Changes to a minibinder against a Nif11 family protein

The target was a Nif11 family protein from Aerosakkonema funiforme.

Target sequence: MSRESLEQFKEVLLKYTTLQERLKATADTESFVKLAVKLGEESGYSFTAEEVKEALQEETERLAKPPTIEDVVARFKIVVNYY

Starting binder: SVEIKIADLQFFDENDKLVVRATLTRTKNDDGTVTYSVDIEPSDDFDDEEVIVEVKFVAIQMMKREFGMDDKSFSKAMKKLEFEKRIVRFIFRR

Structure prediction before any mutation:
């Protein structure tokens, strides 16, 4: 079991945009987990599908509700041009 | 194909610098279905991936509130964005 290996792999992900985009292109948890494990193994890291699922679930539990337009307007000036 | 651009959103930071542009499009497909899409163009030096996902949430909510996006399309888009937000936080959260 190596959550340390997974965390080291996440540092690699920050360096390589191609890996980021491949992971973002996945459509569901199963596809994401399979790809993450494959990429980890190719990069020399030892972590399991279960460890990836747990880490992804932790992010889900920490997510706030989707931001509303009002939430974003408080942080940005927004100009809307209608066609 | 019938593609209609419906709005262009420009997001500016506190220094009045444009950081993200989003173009909202409604397309009537040949099979009679309607597709809503968002094209996101961050400025070259803007790399905050969580904000980019938040812009997508705003665009989808605007399509629902102002441009007639149906409940099924809205739910599908929101679920996709919720998953994308999980991925972005997995990758970029330290």
């Amino acid at each position: 079991m190596s959550r340390e290996s997974l965390e080291q792999f996440k540092e690699v992900l920050l360096k390589y945009t191609t890996l980021q985009e491949r992971l973002k292109a996945t459509a569901d948890t199963e596809s994401f987990v399979k790809l993450a494990v494959k990429l980890g193994e190719e990069s020399g890291y030892s972590f399991t599908a279960e460890e990836v699922k747990e880490a992804l679930q932790e992010e889900t539990e920490r997510l706030a509700k989707p931001p509303t337009i009002e939430d974003v307007v408080a942080r940005f000036k927004i100009v809307v041009n209608y066609y | 194909s019938v593609e209609i651009k419906i709005a262009d959103l420009q997001f500016f930071d506190e220094n009045d610098k444009l950081v993200v542009r989003a173009t909202l499009t409604r397309t009537k497909n040949d099979d009679g279905t309607v597709t809503y899409s968002v094209d996101i163009e961050p400025s070259d030096d803007f790399d905050d991936e969580e904000v980019i996902v938040e812009v997508k949430f705003v665009a989808i909510q605007m399509m629902k509130r102002e441009f007639g996006m149906d409940d099924k399309s809205f739910s599908k888009a929101m679920k996709k964005l919720e998953f994308e937000k999980r991925i972005v936080r997995f990758i970029f959260r330290r």

All structures and binding outcomes here were predicted from models of the interface, and none was measured.

The first variant made three changes to the binder: p.Phe11His, p.Phe12Ile and p.Phe90Trp. In strand 1, Phe11 had touched target Val72, Phe76 and Ile78, and Phe12 target Lys77 and Val79. In helix 2, Phe90 had nestled among target Lys10, Phe32, Val52, Ala55 and Leu56. Predicted binding was weaker than for the starting design. His11 gained a hydrogen bond but lost target Val72 and Ile78, Ile12 lost target Val79, and Trp90 shifted toward target Leu6, Leu13 and Glu59. Reduced nonpolar contact along the strand may have contributed.

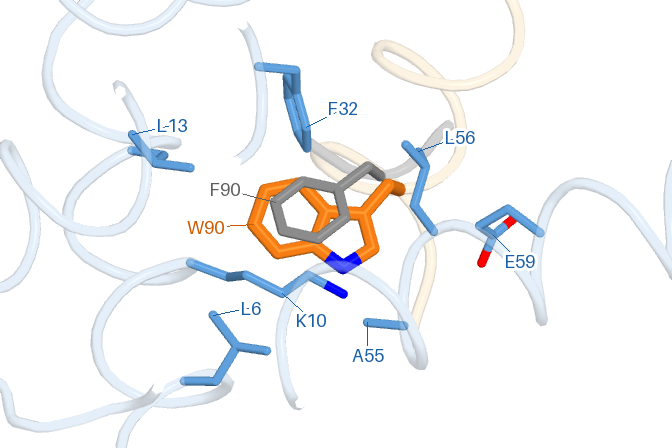
The change p.Phe90Trp near target Lys10, Leu13, Phe32 and Ala55, with the old side chain gray, the new one orange and target residues blue. Only one of the repeated predictions is pictured each time, with dashes for its possible hydrogen bonds; the text counts only contacts that most of the models share.

Next, p.Gln10Lys, p.Gln61Arg and p.Arg89Asn were combined. Gln10 had paired through its backbone with target Val79, and Gln61, in helix 1, had hydrogen-bonded to the backbone of target Pro67. Arg89 had formed a salt bridge with target Glu59 while lying near target Arg62. Predicted binding was essentially unchanged. The strand pairing survived, Arg61 only touched target Pro66, and Asn89 shed both charge interactions. Relief of repulsion may have offset the lost bonds.

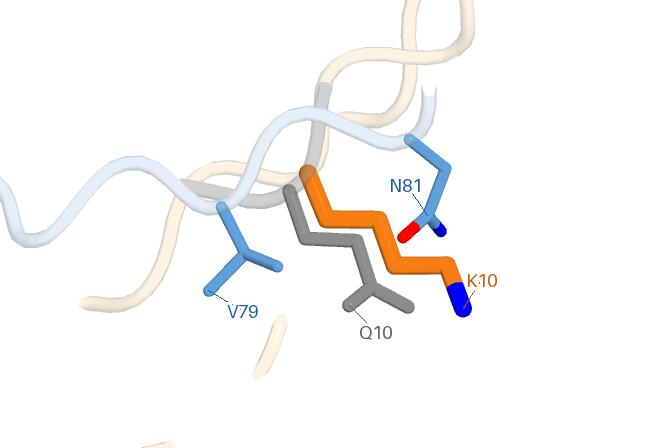
The change p.Gln10Lys beside target Val79 and Asn81.

Another variant carried p.Arg65Met, p.Glu66Asp and p.Arg89Pro. In helix 1, Arg65 had touched target Ile69 and formed a salt bridge with target Glu70, while Glu66 had hydrogen-bonded to target Tyr82. Arg89 had lain against target Glu59 and Leu63. Predicted affinity stayed about level. Met65 and Asp66 only grazed their partners, and Pro89 still met target Glu59, suggesting that the original polar links added little net benefit.

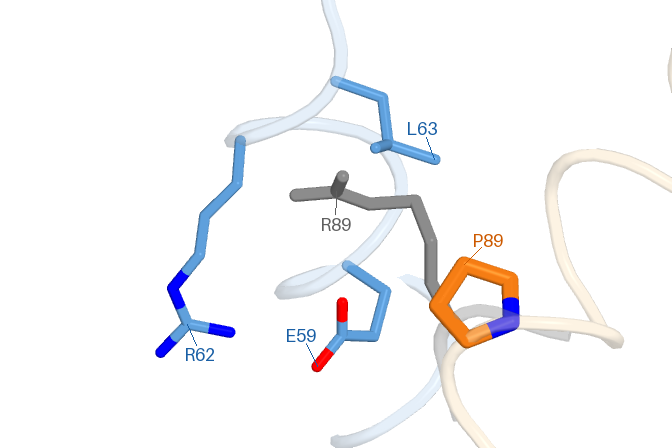
The change p.Arg89Pro near target Glu59, Arg62 and Leu63.

The changes p.Gln10Lys and p.Arg89Asn, at the positions facing target Val79 and Glu59, were then joined by p.Ile87Val. Ile87, in helix 2, had rested against target Leu23, Lys24 and Phe32. This variant was predicted to stabilize the complex and became the running best. Val87 retained target Lys24 and Phe32, while binder Lys10 and Asn89 behaved as before. The smaller side chain may have seated the helix more comfortably, but the earlier variant with the other two changes also carried Arg61, so valine's effect was not isolated.

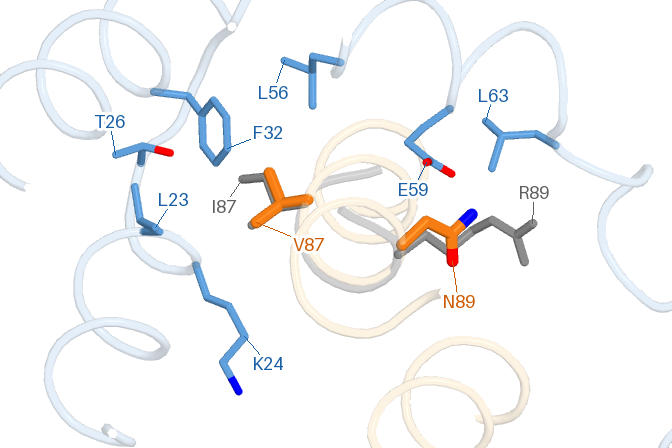
The changes p.Ile87Val and p.Arg89Asn near target Leu23, Lys24, Phe32 and Glu59.

On that background came p.Asp8Pro, p.Phe11Met and p.Arg65Lys. Asp8 had paired through its backbone with target Asn81, Phe11 had touched target Val72 and Ile78, and Arg65 had reached target Ile69 and Glu70. The modelled interaction got weaker. Pro8 kept a backbone bond, Met11 traded target Val72 for Phe76, and Lys65 made no lasting contact. Proline lacks an amide hydrogen and generally suits paired strands poorly, which was one possible cause.

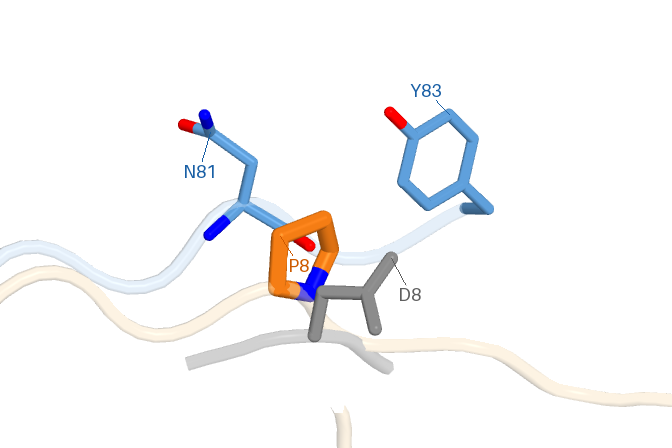
The change p.Asp8Pro beside target Asn81 and Tyr83.

The next changes were p.Lys5Trp, p.Val55Met and p.Val87Tyr. Lys5 had lain along target Tyr83, Val55 in helix 1 against target Phe76, and Val87 against target Lys24 and Phe32. Predicted affinity was far lower. Trp5 lost steady contact, whereas Met55 and Tyr87 kept the old partners. Tyrosine may have crowded a site suited to valine, though the contacts alone did not explain so large a drop.

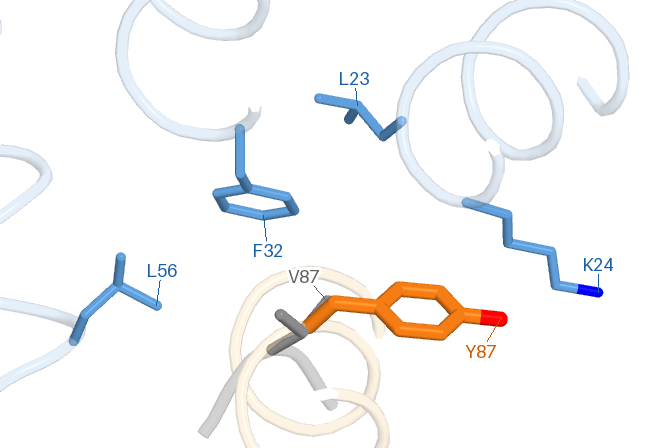
The change p.Val87Tyr near target Leu23, Lys24 and Phe32.

Then p.Leu9Met, p.Val87Arg and p.Phe92Leu were tried together. Leu9 had touched target Val80, Val87 target Lys24 and Phe32, and Phe92, at the end of helix 2, target Leu14 and Gln20. Predicted binding was reduced. Met9 kept its partner, and Arg87 added hydrogen bonds to the backbone of target Lys24 and Thr26. Leu92 merely brushed target Leu14, and binder Phe90 lost its hydrogen bond to target Lys10. A bulky, charged residue at 87 may have unsettled this end of the helix.

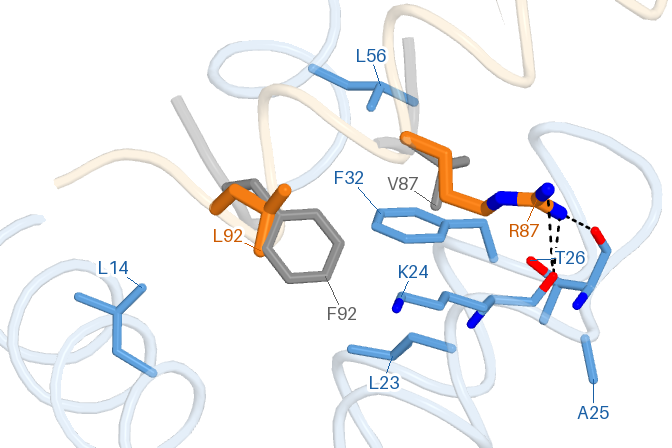
The changes p.Val87Arg and p.Phe92Leu near target Leu14, Lys24, Thr26 and Phe32.

A further variant combined p.Phe67Lys, p.Arg86Ile and p.Phe92Leu. Phe67, in a loop, had covered target Val80 and Tyr82. Arg86 had touched target Leu56 and hydrogen-bonded to target Thr60, and Phe92 had met target Leu14 and Gln20. The changes were predicted to destabilize the complex. Lys67 retained only target Tyr82, Ile86 lay against target Thr60 and Leu63 without the hydrogen bond, and Leu92 made no stable contact. Removing two aromatic rings plausibly cost nonpolar coverage.

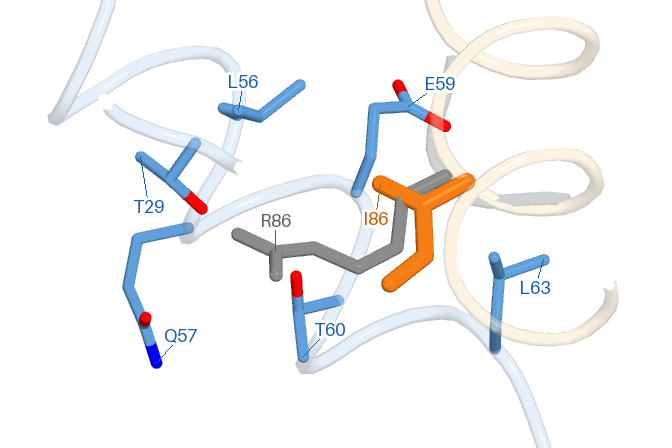
The change p.Arg86Ile near target Leu56, Thr60 and Leu63.

The following set was p.Ile6Leu, p.Lys85Tyr and p.Arg86Thr. Ile6 had paired through its backbone with target Tyr83, Lys85 had touched target Leu63, and Arg86 target Leu56 and Thr60. Predicted binding was stronger, and this variant became the running best. Leu6 kept the pairing, Tyr85 spanned target Leu63 and Pro67, and Thr86 settled against target Leu56 and Glu59. Binder Gln61 also gained a hydrogen bond to the backbone of target Ile69. A ring suits a leucine and proline surface, and a smaller neighbour may have helped it fit, but the credit could not be divided.

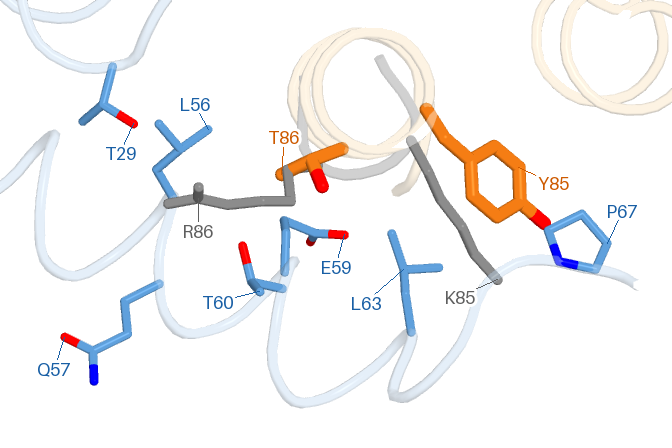
The changes p.Arg86Thr and p.Lys85Tyr near target Leu56, Glu59, Leu63 and Pro67.

From there, p.Lys5Leu, p.Met78Phe and p.Thr86Leu were introduced. Lys5 had touched target Tyr83, Met78 in helix 2 target Pro66, and Thr86 target Leu56 and Glu59. Predicted affinity was lower. Each new side chain kept the same partners, so the contacts offered no explanation. As with isoleucine earlier, a purely nonpolar residue at 86 may have been a poor match beside target Glu59 and Thr60.

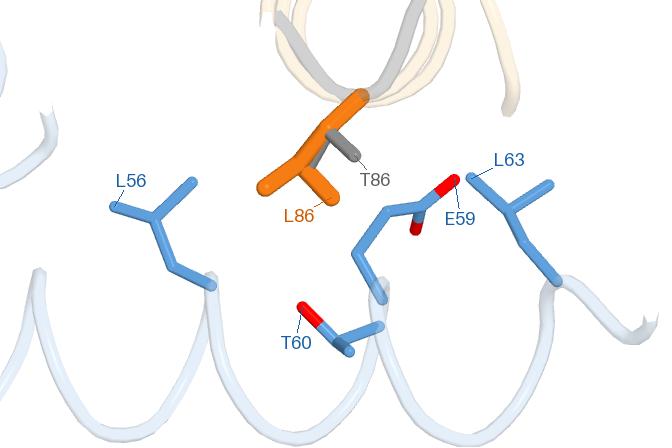
The change p.Thr86Leu near target Leu56, Glu59 and Thr60.

Next came p.Lys5Met, p.Lys10Glu and p.Phe83Thr. Lys5 had touched target Tyr83, binder Lys10 had paired with target Val79, and Phe83, in helix 2, had lain across target Ala27, Asp28 and Thr29. The modelled interaction got much weaker. Met5 kept its contact and Glu10 added a hydrogen bond to target Asn81, but Thr83 scarcely reached target Thr29. Binder Val87 and Ile91 also lost contacts, suggesting that the phenylalanine ring had helped hold the helix in place.

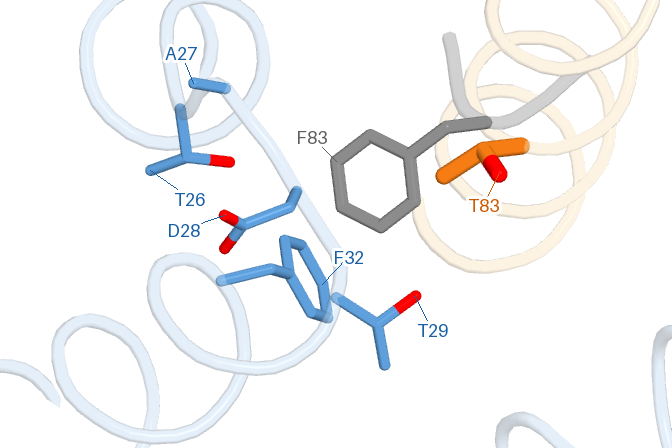
The change p.Phe83Thr near target Ala27, Asp28 and Thr29.

The changes p.Val19Leu, p.Arg65Gln and p.Thr86Ser followed. Val19, in strand 2, had touched target Phe76, Arg65 target Ile69 and Glu70, and Thr86 target Leu56 and Glu59. Predicted binding was about the same as for the running best. Leu19 kept its partner, Gln65 lost the salt bridge, and Ser86 added a hydrogen bond to target Thr60. A small hydroxyl side chain again seemed compatible with position 86.

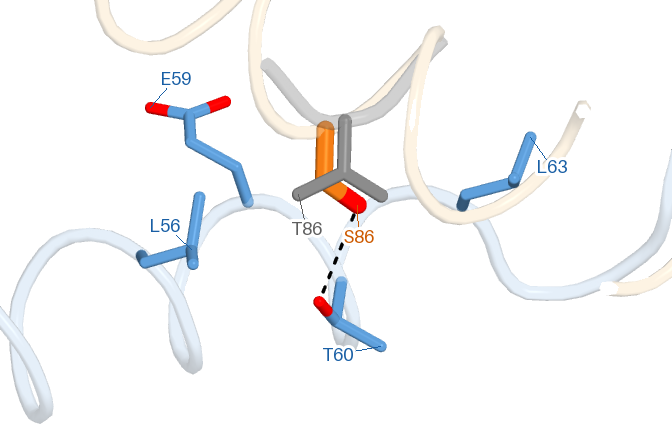
The change p.Thr86Ser near target Leu56, Glu59 and Thr60.

Another combination was p.Phe11Tyr, p.Arg65Val and p.Asn89Leu. Phe11 had sat against target Val72, Phe76 and Ile78, Arg65 against target Ile69 and Glu70, and Asn89 against target Leu63. This variant was predicted to bind more weakly. Tyr11 kept the same partners, Val65 fell out of contact, and Leu89 turned to target Glu59. Binder Gln61 lost its bond to target Ile69. A hydroxyl in a nonpolar patch, or valine's poor helix propensity, could have been responsible.

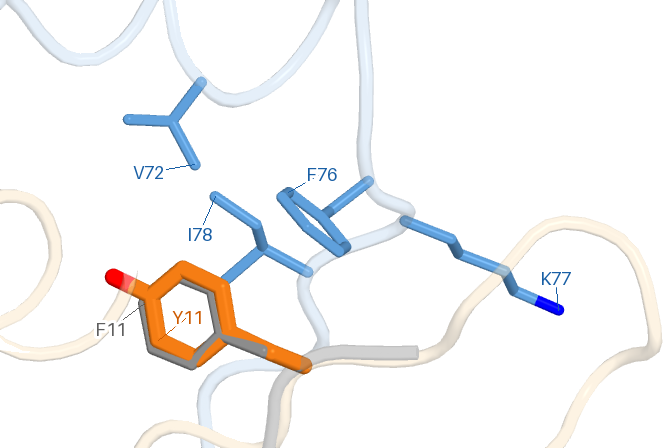
The change p.Phe11Tyr near target Val72, Phe76 and Ile78.

Then p.Asp16Gln, p.Glu82Phe and p.Phe92Val were made. Asp16, in a loop, had formed a salt bridge with target Lys77, Glu82 had touched target Pro66, and Phe92 target Gln20. Predicted affinity showed no clear shift. Gln16 lost contact and Val92 only skimmed target Leu14, while Phe82 spread over target Leu63, Lys65 and Pro66. The new ring may have compensated, or the lost contacts may have mattered little.

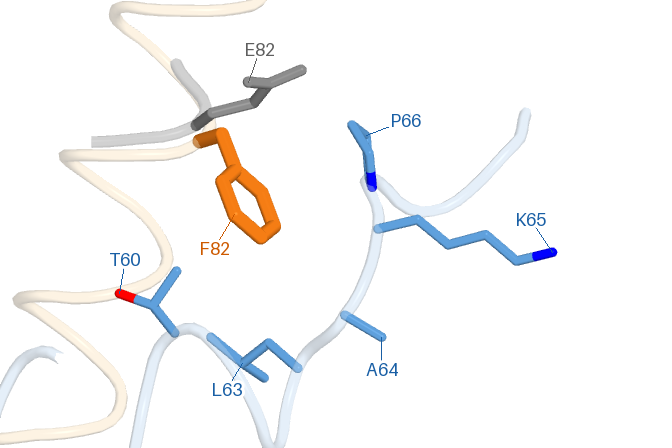
The change p.Glu82Phe near target Leu63, Lys65 and Pro66.

The next variant held p.Lys5Arg, p.Phe12Lys and p.Phe92Leu. Lys5 had touched target Tyr83, Phe12 target Lys77 and Val79, and Phe92 target Gln20. Predicted binding was weaker. Arg5 kept its partner and Leu92 hardly met target Leu14. Lys12 preserved the backbone bond to target Lys77 but lost the side-chain contacts. As with isoleucine at 12, uncovering target Val79 may have been costly.

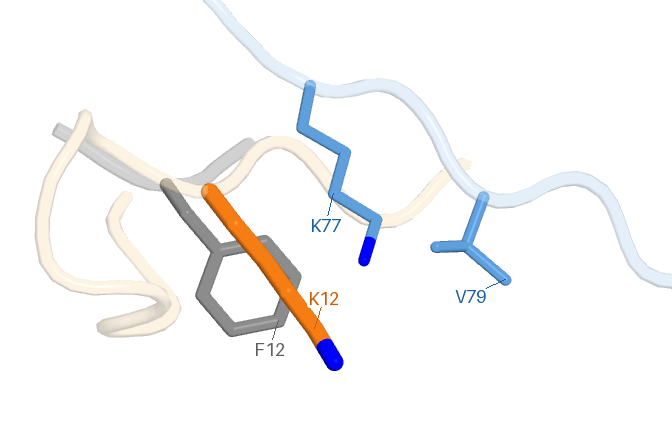
The change p.Phe12Lys beside target Lys77 and Val79.

The changes p.Glu54Phe, p.Arg65Val and p.Val88Asp were also combined. In helix 1, Glu54 had touched target Pro67 and formed a salt bridge with target Arg75, as Arg65 had with target Glu70. Val88 had rested on target Lys24. The variant was predicted to destabilize the complex greatly. Phe54 touched target Pro67 and Val72, Val65 had no steady partner, and Asp88 formed a salt bridge with target Lys24. Binder Val58 lost target Ile69, and Gln61 its bond to target Pro67, suggesting that helix 1 had loosened as both salt bridges disappeared.

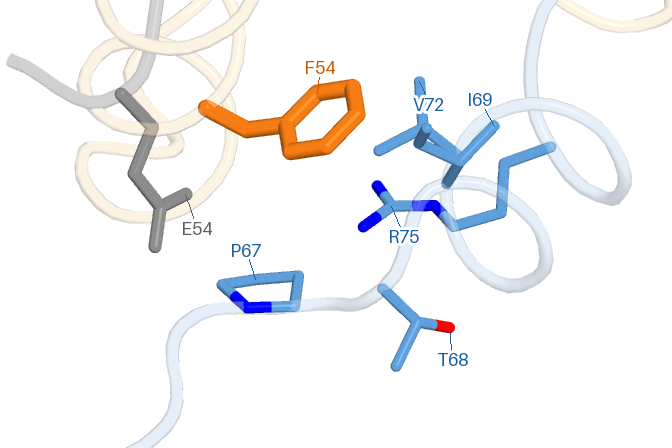
The change p.Glu54Phe near target Pro67, Val72 and Arg75.

The best design overall carried p.Ile6Leu, p.Gln10Lys, p.Lys85Tyr, p.Arg86Thr, p.Ile87Val and p.Arg89Asn. Its predicted binding was far stronger than that of the starting design, and its interface was modelled with confidence.

Final binder: SVEIKLADLKFFDENDKLVVRATLTRTKNDDGTVTYSVDIEPSDDFDDEEVIVEVKFVAIQMMKREFGMDDKSFSKAMKKLEFEYTVVNFIFRR

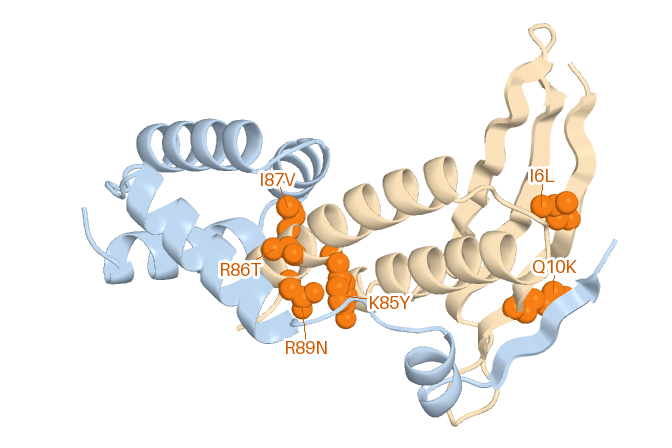
The final complex, with the target pale blue, the binder pale orange and side chains that differ from the start shown as orange spheres.

The predictions favored a binder strand paired with target Lys77, Val79, Asn81 and Tyr83, with phenylalanine at binder positions 11 and 12 covering the neighbouring side chains. Every variant replacing either ring, or binder Lys5, had weaker predicted binding. Along helix 1, they favored keeping Glu54 opposite target Arg75 and Gln61 bonded to the target backbone, while the salt bridge from Arg65 appeared dispensable.

In helix 2, the predictions favored Phe83 over the target's Ala27 to Thr29 loop, Phe90 near target Phe32 and Leu56, and Tyr85 across target Leu63 and Pro67. Small residues fitted between them, threonine or serine at 86 and valine at 87, with neutral asparagine at 89. They disfavored bulk at 87, isoleucine or leucine at 86, valine at 65, leucine at 92 and proline in the pairing strand. Because changes always came in groups, each of these preferences remained an inference.